# Exploring a nanobody interface, mutant by mutant

The target is a glutamine amidotransferase domain-containing protein from Actinomycetes.

Target sequence: MIPVAVTQRIVVDPVTGEIRLALDVRWARFLAAAGLIPVPLPLEAALARQVMRAAGCAGLLLTGGNDLGEVPERDELELSLLAAALARRLPVLGVCRGMQLILSAFGGVLQKVEGHVGVQHRLADGRVVNSYHNWGAVEAPREFTVTARHEGVVEAIRHRVAPVVGTMWHPERTDPFDPADLALFTELFRSSDESRHPGRGAWFAHGRPHVGPAEVPAGDRREDSA

Starting nanobody, numbered sequentially rather than by an antibody scheme: EVQLVESGGGLVQPGGSLRLSCAASGRGFSLYRLAWYRQAPGKGRELVAGITLVGVPYYADSVKGRFTISRDNAKNTLYLQMNSLRPEDTAVYYCAARSISQVSGPVWDEAGFQYWGQGTLVTVSS

This is the structural model for those sequences.
């Protein structure tokens, strides 16, 4: 099974004020069904990157929860991790809030949407997906293809070049798990893990992997300094 | 919230170069879209260049190929490298910041920017 770094929501105990990181238990079940191992990340960016490196994470999953702007520390962590992943061509999948973070990072604009919490949406391909979001976009930055819409609101995206994908629905909350969602995760993270571990041939033939130095966008050189 | 202070303005001959800096203080610099705007005497404020949270730049047609926007999140600083300056580039240049947005409208619309510096004057004189 392939390790995938997973960001967590921040929960504040209403009685004690204690700050906790939380991950819906259905994420571990969903990821295991896709042949993936969740590696929950700490809030501190440098430590989170160390965890990802130590575990050999094949990608990054940005989970739902806290609205953007609500918890600046989580926003800072996730933007730092996204920038690092883009620089390394590490796959990224954003779910709900995670997709909104990706859109915002590339210059997209969110707005409040009505009727998208606790409902189901029918997509153009006939799939019915859940919806639990108060914020949405009506267009995506030019770097992305919109892969799903509902009533003018962007529900899924795919980056034209980088291995970056987003959905507004929660695949972990579907019972049974949708085979299309499982396939998306396996294709994104398992195929890219094989590319990321190039010990086959290239490593041994030349002493290091072939990595094109011009592949790093200007923004990637900023690293995760946030 | 963030406070923005521009520097590096001055007098320069046509064809010359100048580098503007915008120092930010406060929290969360990396969480802002950043832009340079300028206002020539008697004119409205106009976008010069913008940069996304992941470093994707955008330029007004009038400066494309001559100006380069960049950001250094470690130093909380936004830059504008201005080359091949022309008299029509004479203006007060403003640094602006827009949070990871929950406000409607075009991403580089002036109305969406919440925080502004006080400006630095650039004069390009023949």
């Amino acid at each position: 099974m392939i390790p995938v770094a997973v960001t967590q929501r921040i929960v504040v105990d209403p009685v004690t004020g204690e700050i906790r990181l939380a991950l819906d238990v259905r994420w571990a079940r969903f990821l295991a069904a896709a042949g993936l191992i969740p590696v929950p990340l700490p809030l501190e960016a440098a430590l989170a990157r160390q965890v990802m490196r130590a575990a050999g994470c094949a990608g990054l999953l940005l989970t739902g929860g806290n609205d953007l702007g609500e918890v600046p520390e989580r926003d800072e962590l996730e933007l730092s991790l996204l920038a690092a992943a883009l620089a390394r061509r590490l796959p990224v999948l954003g779910v709900c809030r995670g997709m909104q973070l990706i859109l915002s990072a590339f210059g997209g604009v969110l707005q409040k949407v009505e009727g998208h919490v606790g409902v189901q949406h029918r997509l153009a391909d006939g799939r019915v997906v859940n919806s639990y979001h108060n914020w949405g976009a009506v267009e995506a930055p030019r770097e992305f293809t919109v892969t799903a819409r509902h009533e003018g609101v962007v529900e899924a995206i795919r980056h034209r070049v980088a291995p970056v994908v987003g959905t507004m629905w929660h695949p972990e909350r579907t019972d049974p798990f949708d085979p299309a969602d499982l396939a998306l995760f396996t294709e994104l993270f398992r195929s890219s893990d094989e590319s990321r571990h190039p010990g086959r041939g290239a490593w041994f033939a030349h002493g290091r992997p072939h990595v094109g130095p011009a592949e790093v966008p200007a923004g990637d050189r900023r690293e995760d300094s946030a | 919230e963030v406070q923005l202070v521009e520097s590096g303005g001055g007098l320069v001959q046509p064809g010359g170069s100048l580098r503007l800096s915008c120092a930010a203080s406060g929290r969360g610099f990396s969480l802002y879209r950043l832009a340079w705007y300028r206002q020539a005497p008697g004119k409205g404020r106009e976008l010069v260049a913008g940069i996304t949270l992941v470093g994707v730049p955008y330029y007004a047609d009038s400066v494309k190929g001559r100006f380069t926007i960049s950001r250094d999140n470690a130093k909380n600083t936004l830059y504008l490298q201005m080359n091949s300056l022309r008299p029509e580039d004479t203006a007060v240049y403003y640094c602006a910041a827009r949070s990871i947005s929950q406000v409607s409208g075009p991403v580089w619309d002036e109305a969406g920017f919440q925080y502004w510096g006080q400006g630095t004057l650039v004069t390009v004189s023949s």

All structures and outcomes here are computed predictions, not measurements, and real binding may differ.

## Mutant 1

Q: What do L53I, P57L, Q102I and S104P do to the starting design, our first parent?

A: Predicted affinity decreases. Binder Ile53 still meets target Leu79 and Ala105 but loses the backbone hydrogen bond to Ala105, while Ile102 cannot make glutamine's bond to target Leu68. Binder positions 57 and 104 lose faint contacts. The missing bonds may matter, though no substitution is isolated.

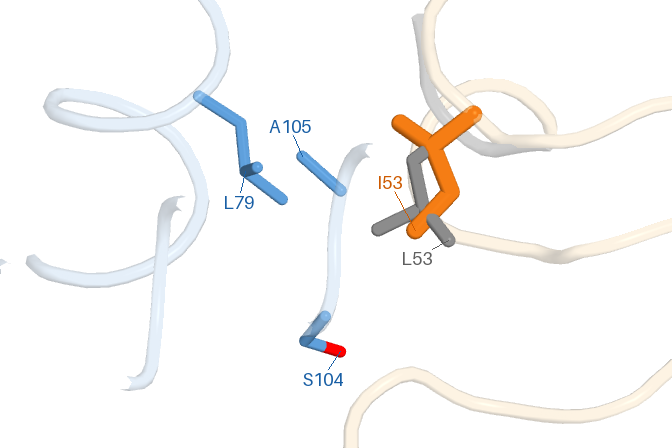
L53I near target Leu79, Ser104 and Ala105, with the old side chain gray, the new one orange and target residues blue. Dashes in these pictures mark polar contacts in a single prediction; the discussion ignores those that don't recur across predictions.

## Mutant 2

Q: How does V54N fare alongside S101Y?

A: Predicted affinity decreases sharply, and the binder cannot be placed reliably. In the parent, Ser101 has no lasting contact, while Val54 in CDR2 nestles against target Leu86, Ala105 and Phe106. Polar asparagine plausibly suits that greasy patch poorly.

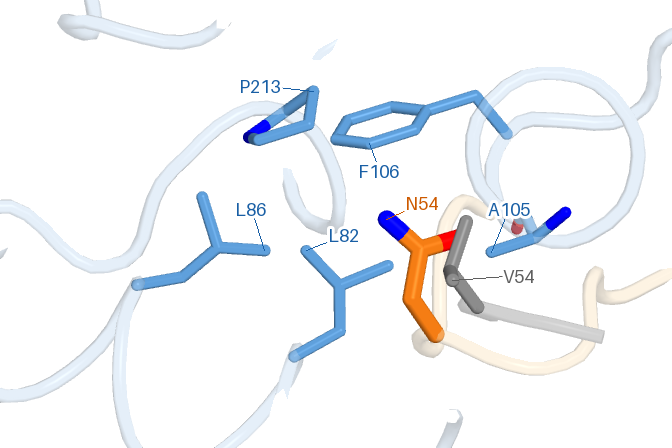
V54N with target Leu82, Leu86, Ala105 and Phe106.

## Mutant 3

Q: What about V54Y alone?

A: Again there is a large decrease in predicted affinity, with no dependable binding arrangement. Tyrosine is much bigger than valine, suggesting that the patch around target Ala105 needs a compact nonpolar partner.

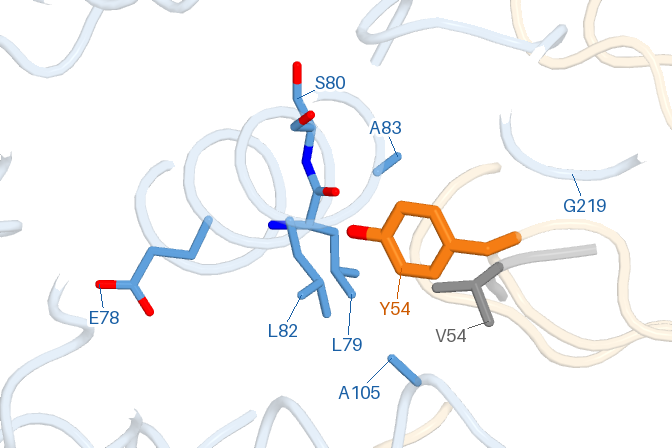
V54Y laid onto the parent's pose, near target Leu79, Leu82 and Ala105.

## Mutant 4

Q: What happens with L31H and Y58F?

A: Predicted affinity decreases steeply, leaving the binder's placement uncertain. The parent's Leu31 lies against target Pro72, Asp75 and Glu76, and its Tyr58 against target Arg142. Polar histidine may fit that helix less well than leucine, but either substitution could be responsible.

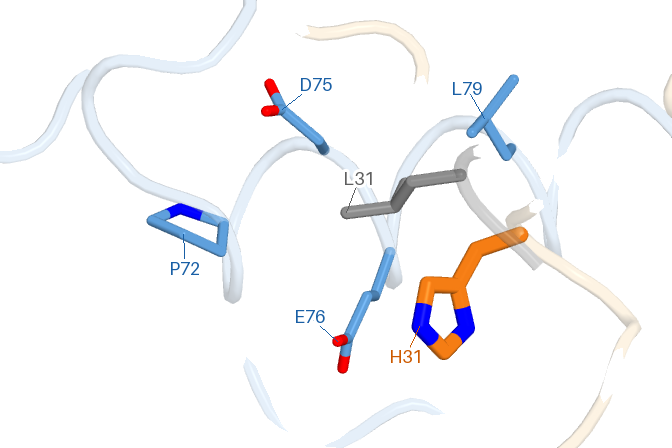
L31H beside target Pro72, Asp75, Glu76 and Leu79.

## Mutant 5

Q: What does G28F do in CDR1?

A: Predicted affinity increases. Glycine only grazes target Glu76, whereas the phenylalanine ring covers Pro72, Glu73 and Glu76, probably burying more of the helix surface. The binder repositions, and its Ser30 gains a hydrogen bond to target Glu76. This mutant becomes the parent.

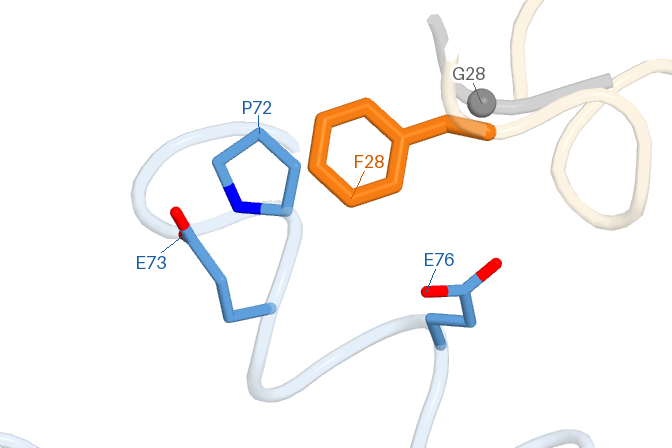
G28F with target Pro72, Glu73 and Glu76.

## Mutant 6

Q: How does the new parent respond to I100L?

A: Predicted affinity is essentially unchanged. This CDR3 side chain moves from target Ser104 to Asp75. Binder Leu31 picks up target Leu79, while binder Arg33 loses a hydrogen bond to target Ser104, so gains and losses may cancel. The parent stays.

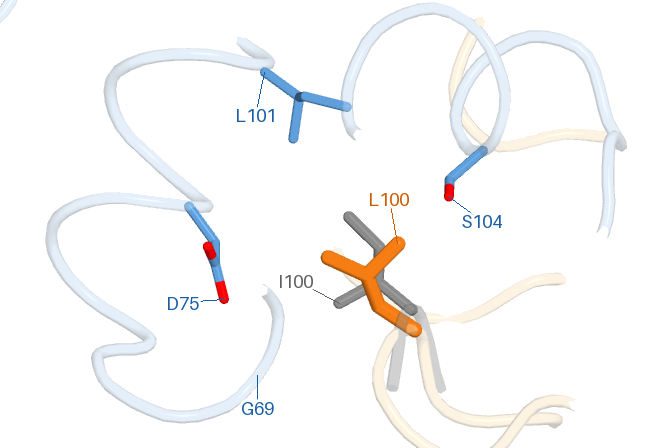
I100L among target Gly69, Asp75, Leu101 and Ser104.

## Mutant 7

Q: What follows from S30W?

A: Predicted affinity decreases greatly. Tryptophan spreads across target Glu76, Leu79, Ser80 and Ala83, but serine's hydrogen bond to Glu76 disappears and the binder moves. A small hydrogen bond donor seems more useful here than bulk.

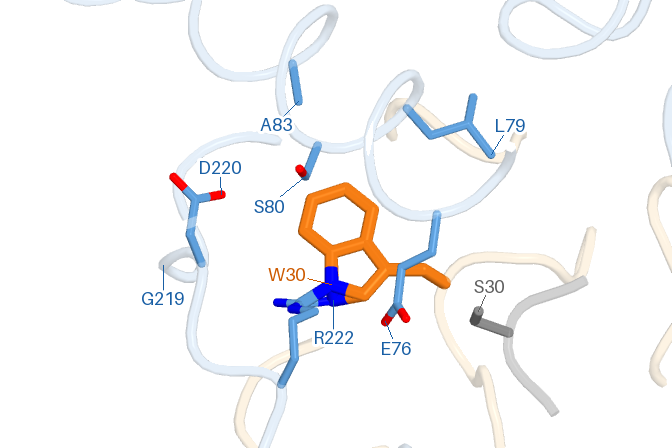
S30W near target Glu76, Leu79, Ser80 and Ala83.

## Mutant 8

Q: How do R27K, F28Y, L53K and V103S work together?

A: They decrease predicted affinity sharply, and no reliable complex emerges. The parent's Arg27 and Val103 make only glancing contacts, while Phe28 and Leu53 are well engaged. Putting charged lysine against target Leu79 and Ala105 is a plausible cause, though untested alone.

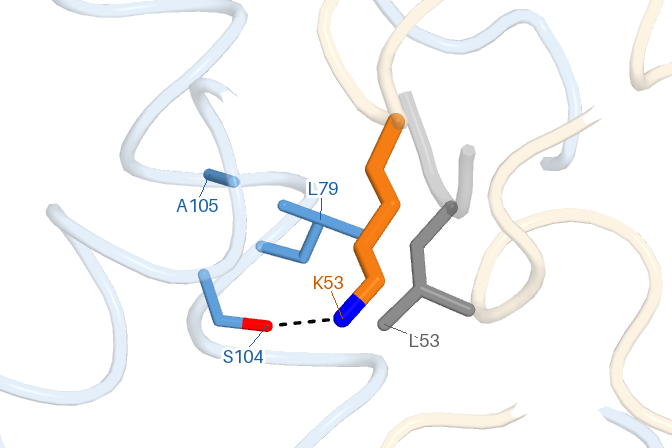
L53K beside target Leu79, Ser104 and Ala105.

## Mutant 9

Q: What is the effect of R33A with T52I?

A: Predicted affinity decreases. Neither new side chain can hydrogen bond, so the binder loses Arg33's links to the target backbone at Ser104 and Gly108, and Thr52's at Ala105. As it resettles, its Ser30 and Leu53 also lose hydrogen bonds, probably adding to the cost.

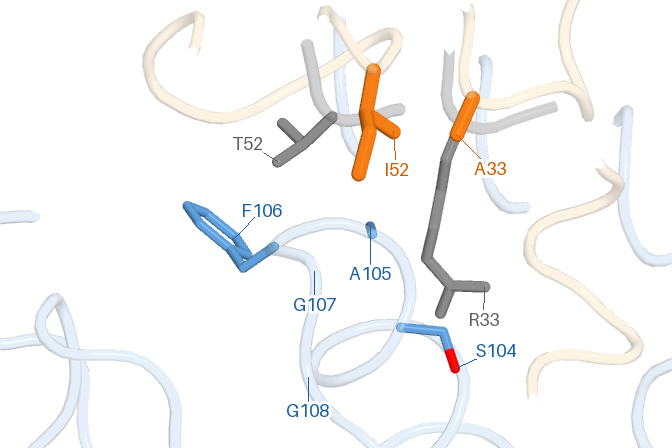
T52I and R33A with target residues Ser104 through Gly108.

## Mutant 10

Q: And if T52I is paired with Q102R?

A: This pair also decreases predicted affinity. Binder Ile52 touches target Phe106 and Gly107 but lacks threonine's hydroxyl for bonding to Ala105. Binder Arg102 gives up glutamine's contact with target Leu110, and binder Val54 leaves target Leu86. Either substitution could contribute.

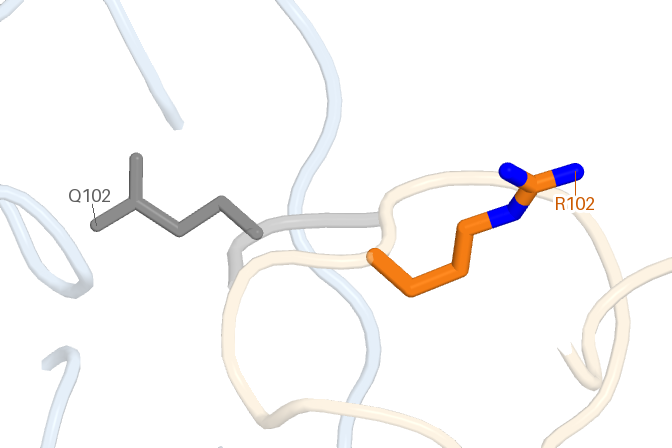
Q102R with the parent laid onto the new pose and no target residue near enough to draw.

## Mutant 11

Q: What comes of R33N, T52L, Q102I and S104Y?

A: The result is a large decrease in predicted affinity. Binder positions 33, 52, 53 and 54 all lose hydrogen bonds to the target backbone, which likely loosens the grip around target Ala105. In CDR3, Ile102 finds no stable partner and Tyr104 merely brushes target Val109 and Leu110.

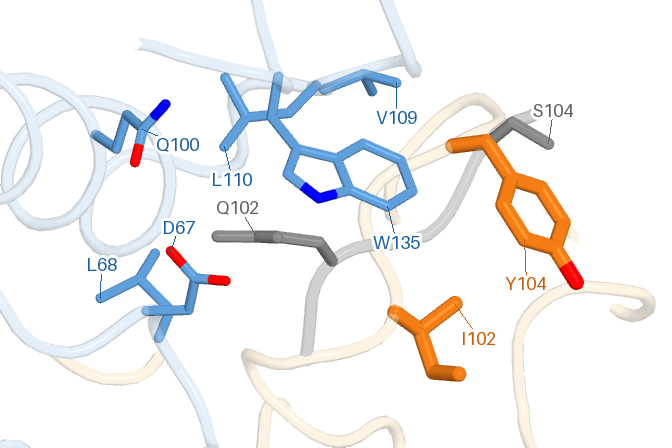
Binder Q102I and S104Y near target Leu68, Val109, Leu110 and Trp135.

## Mutant 12

Q: What comes of R33T, I100L, Q102K and V103D?

A: Predicted affinity increases, even though Thr33 gives up arginine's hydrogen bonds. In the rearranged complex, binder Lys102 forms salt bridges with target Asp67 and Glu70, rests against Trp135 and bonds backbone to backbone with Leu68.

Binder Leu100 meets target Leu68 and Asp75, binder Asp103 touches target Trp135, and binder Ser104 hydrogen bonds to the backbone of target Leu110. Matching a positive charge to the acidic loop is a likely benefit, although the substitutions arrive together. All four pass into the new parent.

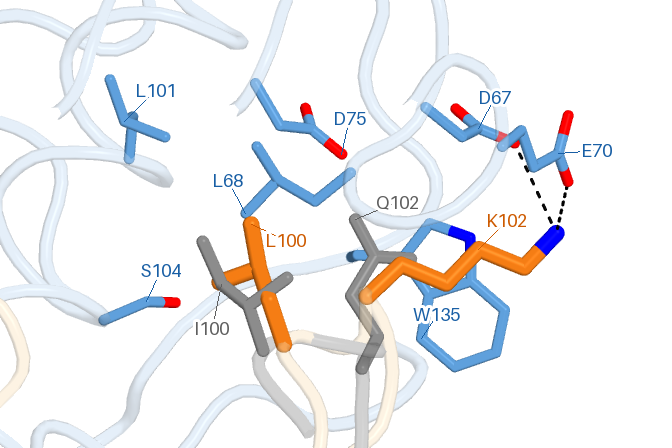
Q102K and I100L with target Asp67, Leu68, Glu70, Asp75 and Trp135.

## Mutant 13

Q: Do L100I, K102R, D103E and W108F make a difference?

A: Yes, predicted affinity decreases. Binder Arg102 keeps the salt bridge to target Asp67 but loses the links to Glu70 and Leu68. Binder Ile100 leaves target Asp75, and binder Ser104 loses its bonds to target Leu110. The binder's Glu103 still touches target Trp135, and its position 108 remains unengaged. Every charge is preserved, so shape appears to matter too.

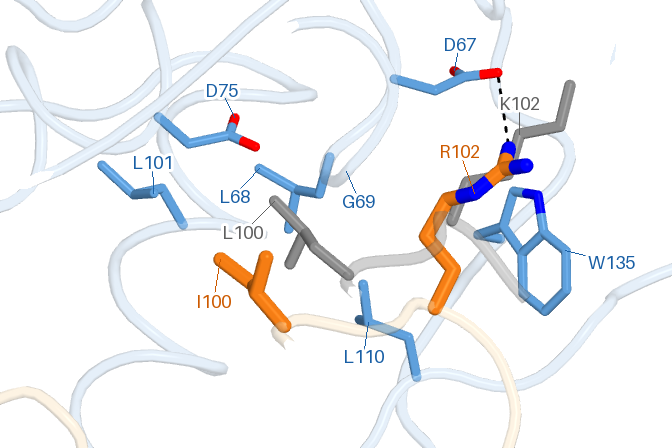
K102R and L100I near target Asp67, Leu68, Asp75, Leu110 and Trp135.

## Mutant 14

Q: How does L31Y fare?

A: Predicted affinity decreases strongly, despite a new hydrogen bond to target Asp75. Tyrosine lacks leucine's contact with target Leu79, while binder Phe28 loses target Pro72 and binder Ser30 loses its bond to target Glu76. The larger ring seems to disturb its CDR1 neighbors.

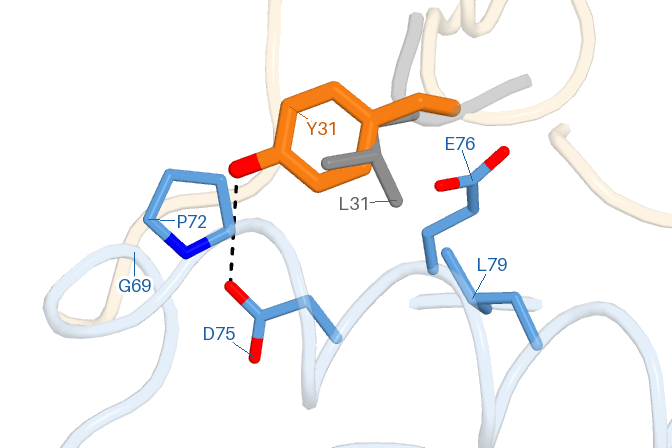
L31Y beside target Pro72, Asp75, Glu76 and Leu79.

## Mutant 15

Q: What does K102D do?

A: It decreases predicted affinity. The salt bridges to target Asp67 and Glu70 vanish, leaving aspartate only a faint touch on Leu110. The binder shifts, and its Ser104 loses its hydrogen bonds. This single substitution supports a role for lysine, and the acidic loop probably repels aspartate.

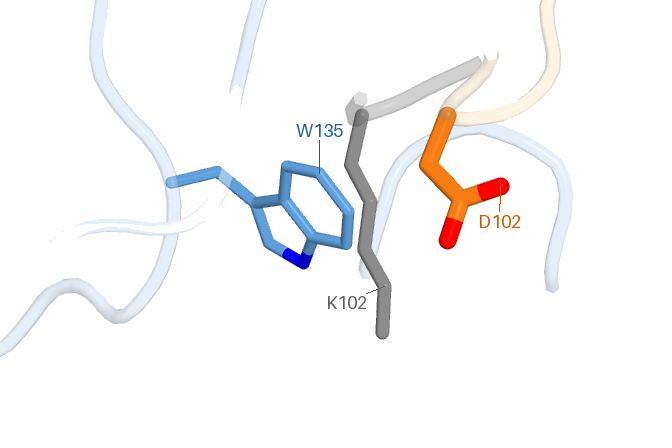
K102D near target Trp135, with the parent laid onto the new pose.

## Mutant 16

Q: What about F28N?

A: A decrease in predicted affinity follows. Asparagine just skims target Glu76, where phenylalanine also covers Pro72 and Glu73. Binder Ser30 loses its hydrogen bond and binder Leu31 leaves target Pro72, suggesting that the ring helps seat CDR1.

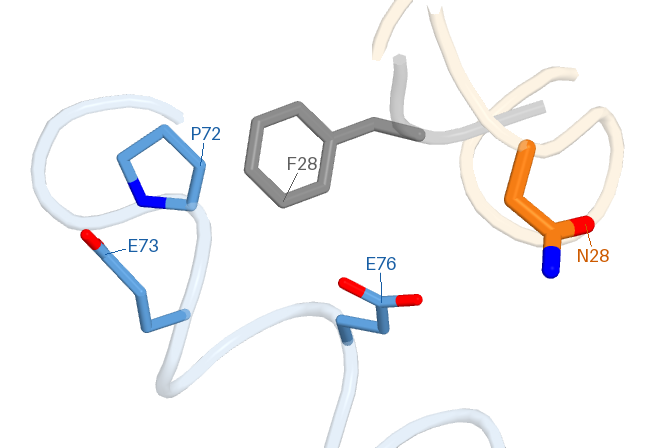
F28N with target Pro72, Glu73 and Glu76.

## Mutant 17

Q: What happens with V56I and S99R?

A: Predicted affinity increases, and both substitutions are kept. Binder Ile56 leans on target Phe106 as valine does. Binder Arg99 lightly touches target Gly69 and Pro72, where serine has no lasting contact. Extra nonpolar bulk or positive charge near the acidic loop might help, but the contacts do not clearly explain the gain.

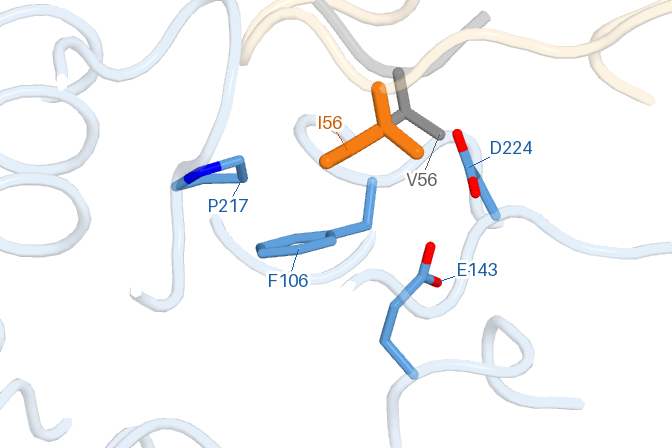
V56I near target Phe106, Glu143, Pro217 and Asp224.

## What this target wants from a binder

Mutant 17 is the best design, with predicted affinity far above the start. It carries G28F, R33T, V56I, S99R, I100L, Q102K and V103D.

Final sequence: EVQLVESGGGLVQPGGSLRLSCAASGRFFSLYTLAWYRQAPGKGRELVAGITLVGIPYYADSVKGRFTISRDNAKNTLYLQMNSLRPEDTAVYYCAARRLSKDSGPVWDEAGFQYWGQGTLVTVSS

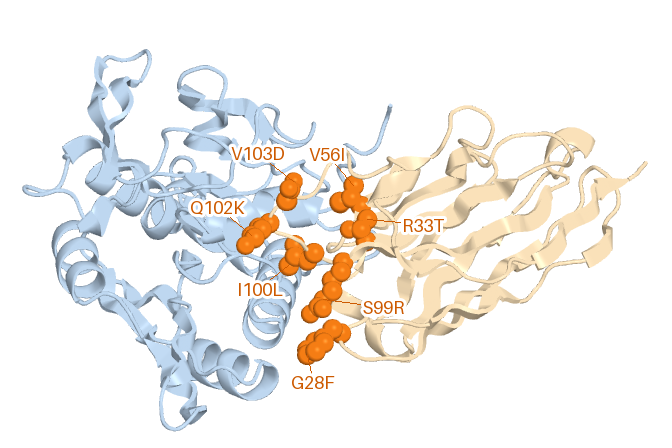
The final complex, with the target pale blue, the binder pale orange and side chains that differ from the start as orange spheres.

In CDR1, the predictions favor an aromatic Phe28, a small hydrogen-bonding Ser30 and an aliphatic Leu31 along the target helix bearing Pro72 and Glu76.

In CDR2, they favor Thr52, whose hydroxyl reaches the backbone of target Ala105, with nonpolar Leu53, Val54 and Ile56 covering the patch formed by target Leu79, Leu82, Leu86, Ala105 and Phe106.

In CDR3, they favor Lys102 bridging target Asp67 and Glu70. Around it, binder Leu100, Asp103 and Ser104 engage target Leu68, Trp135 and Leu110 respectively, though their separate value is less certain.

The predictions argue against tryptophan at binder position 30, tyrosine at 31 or 54, asparagine at 28 and aspartate at 102. Combined substitutions also caution against removing Thr52's hydroxyl or making positions 53 and 54 polar. A new contact appears to be worth little if it displaces good ones nearby.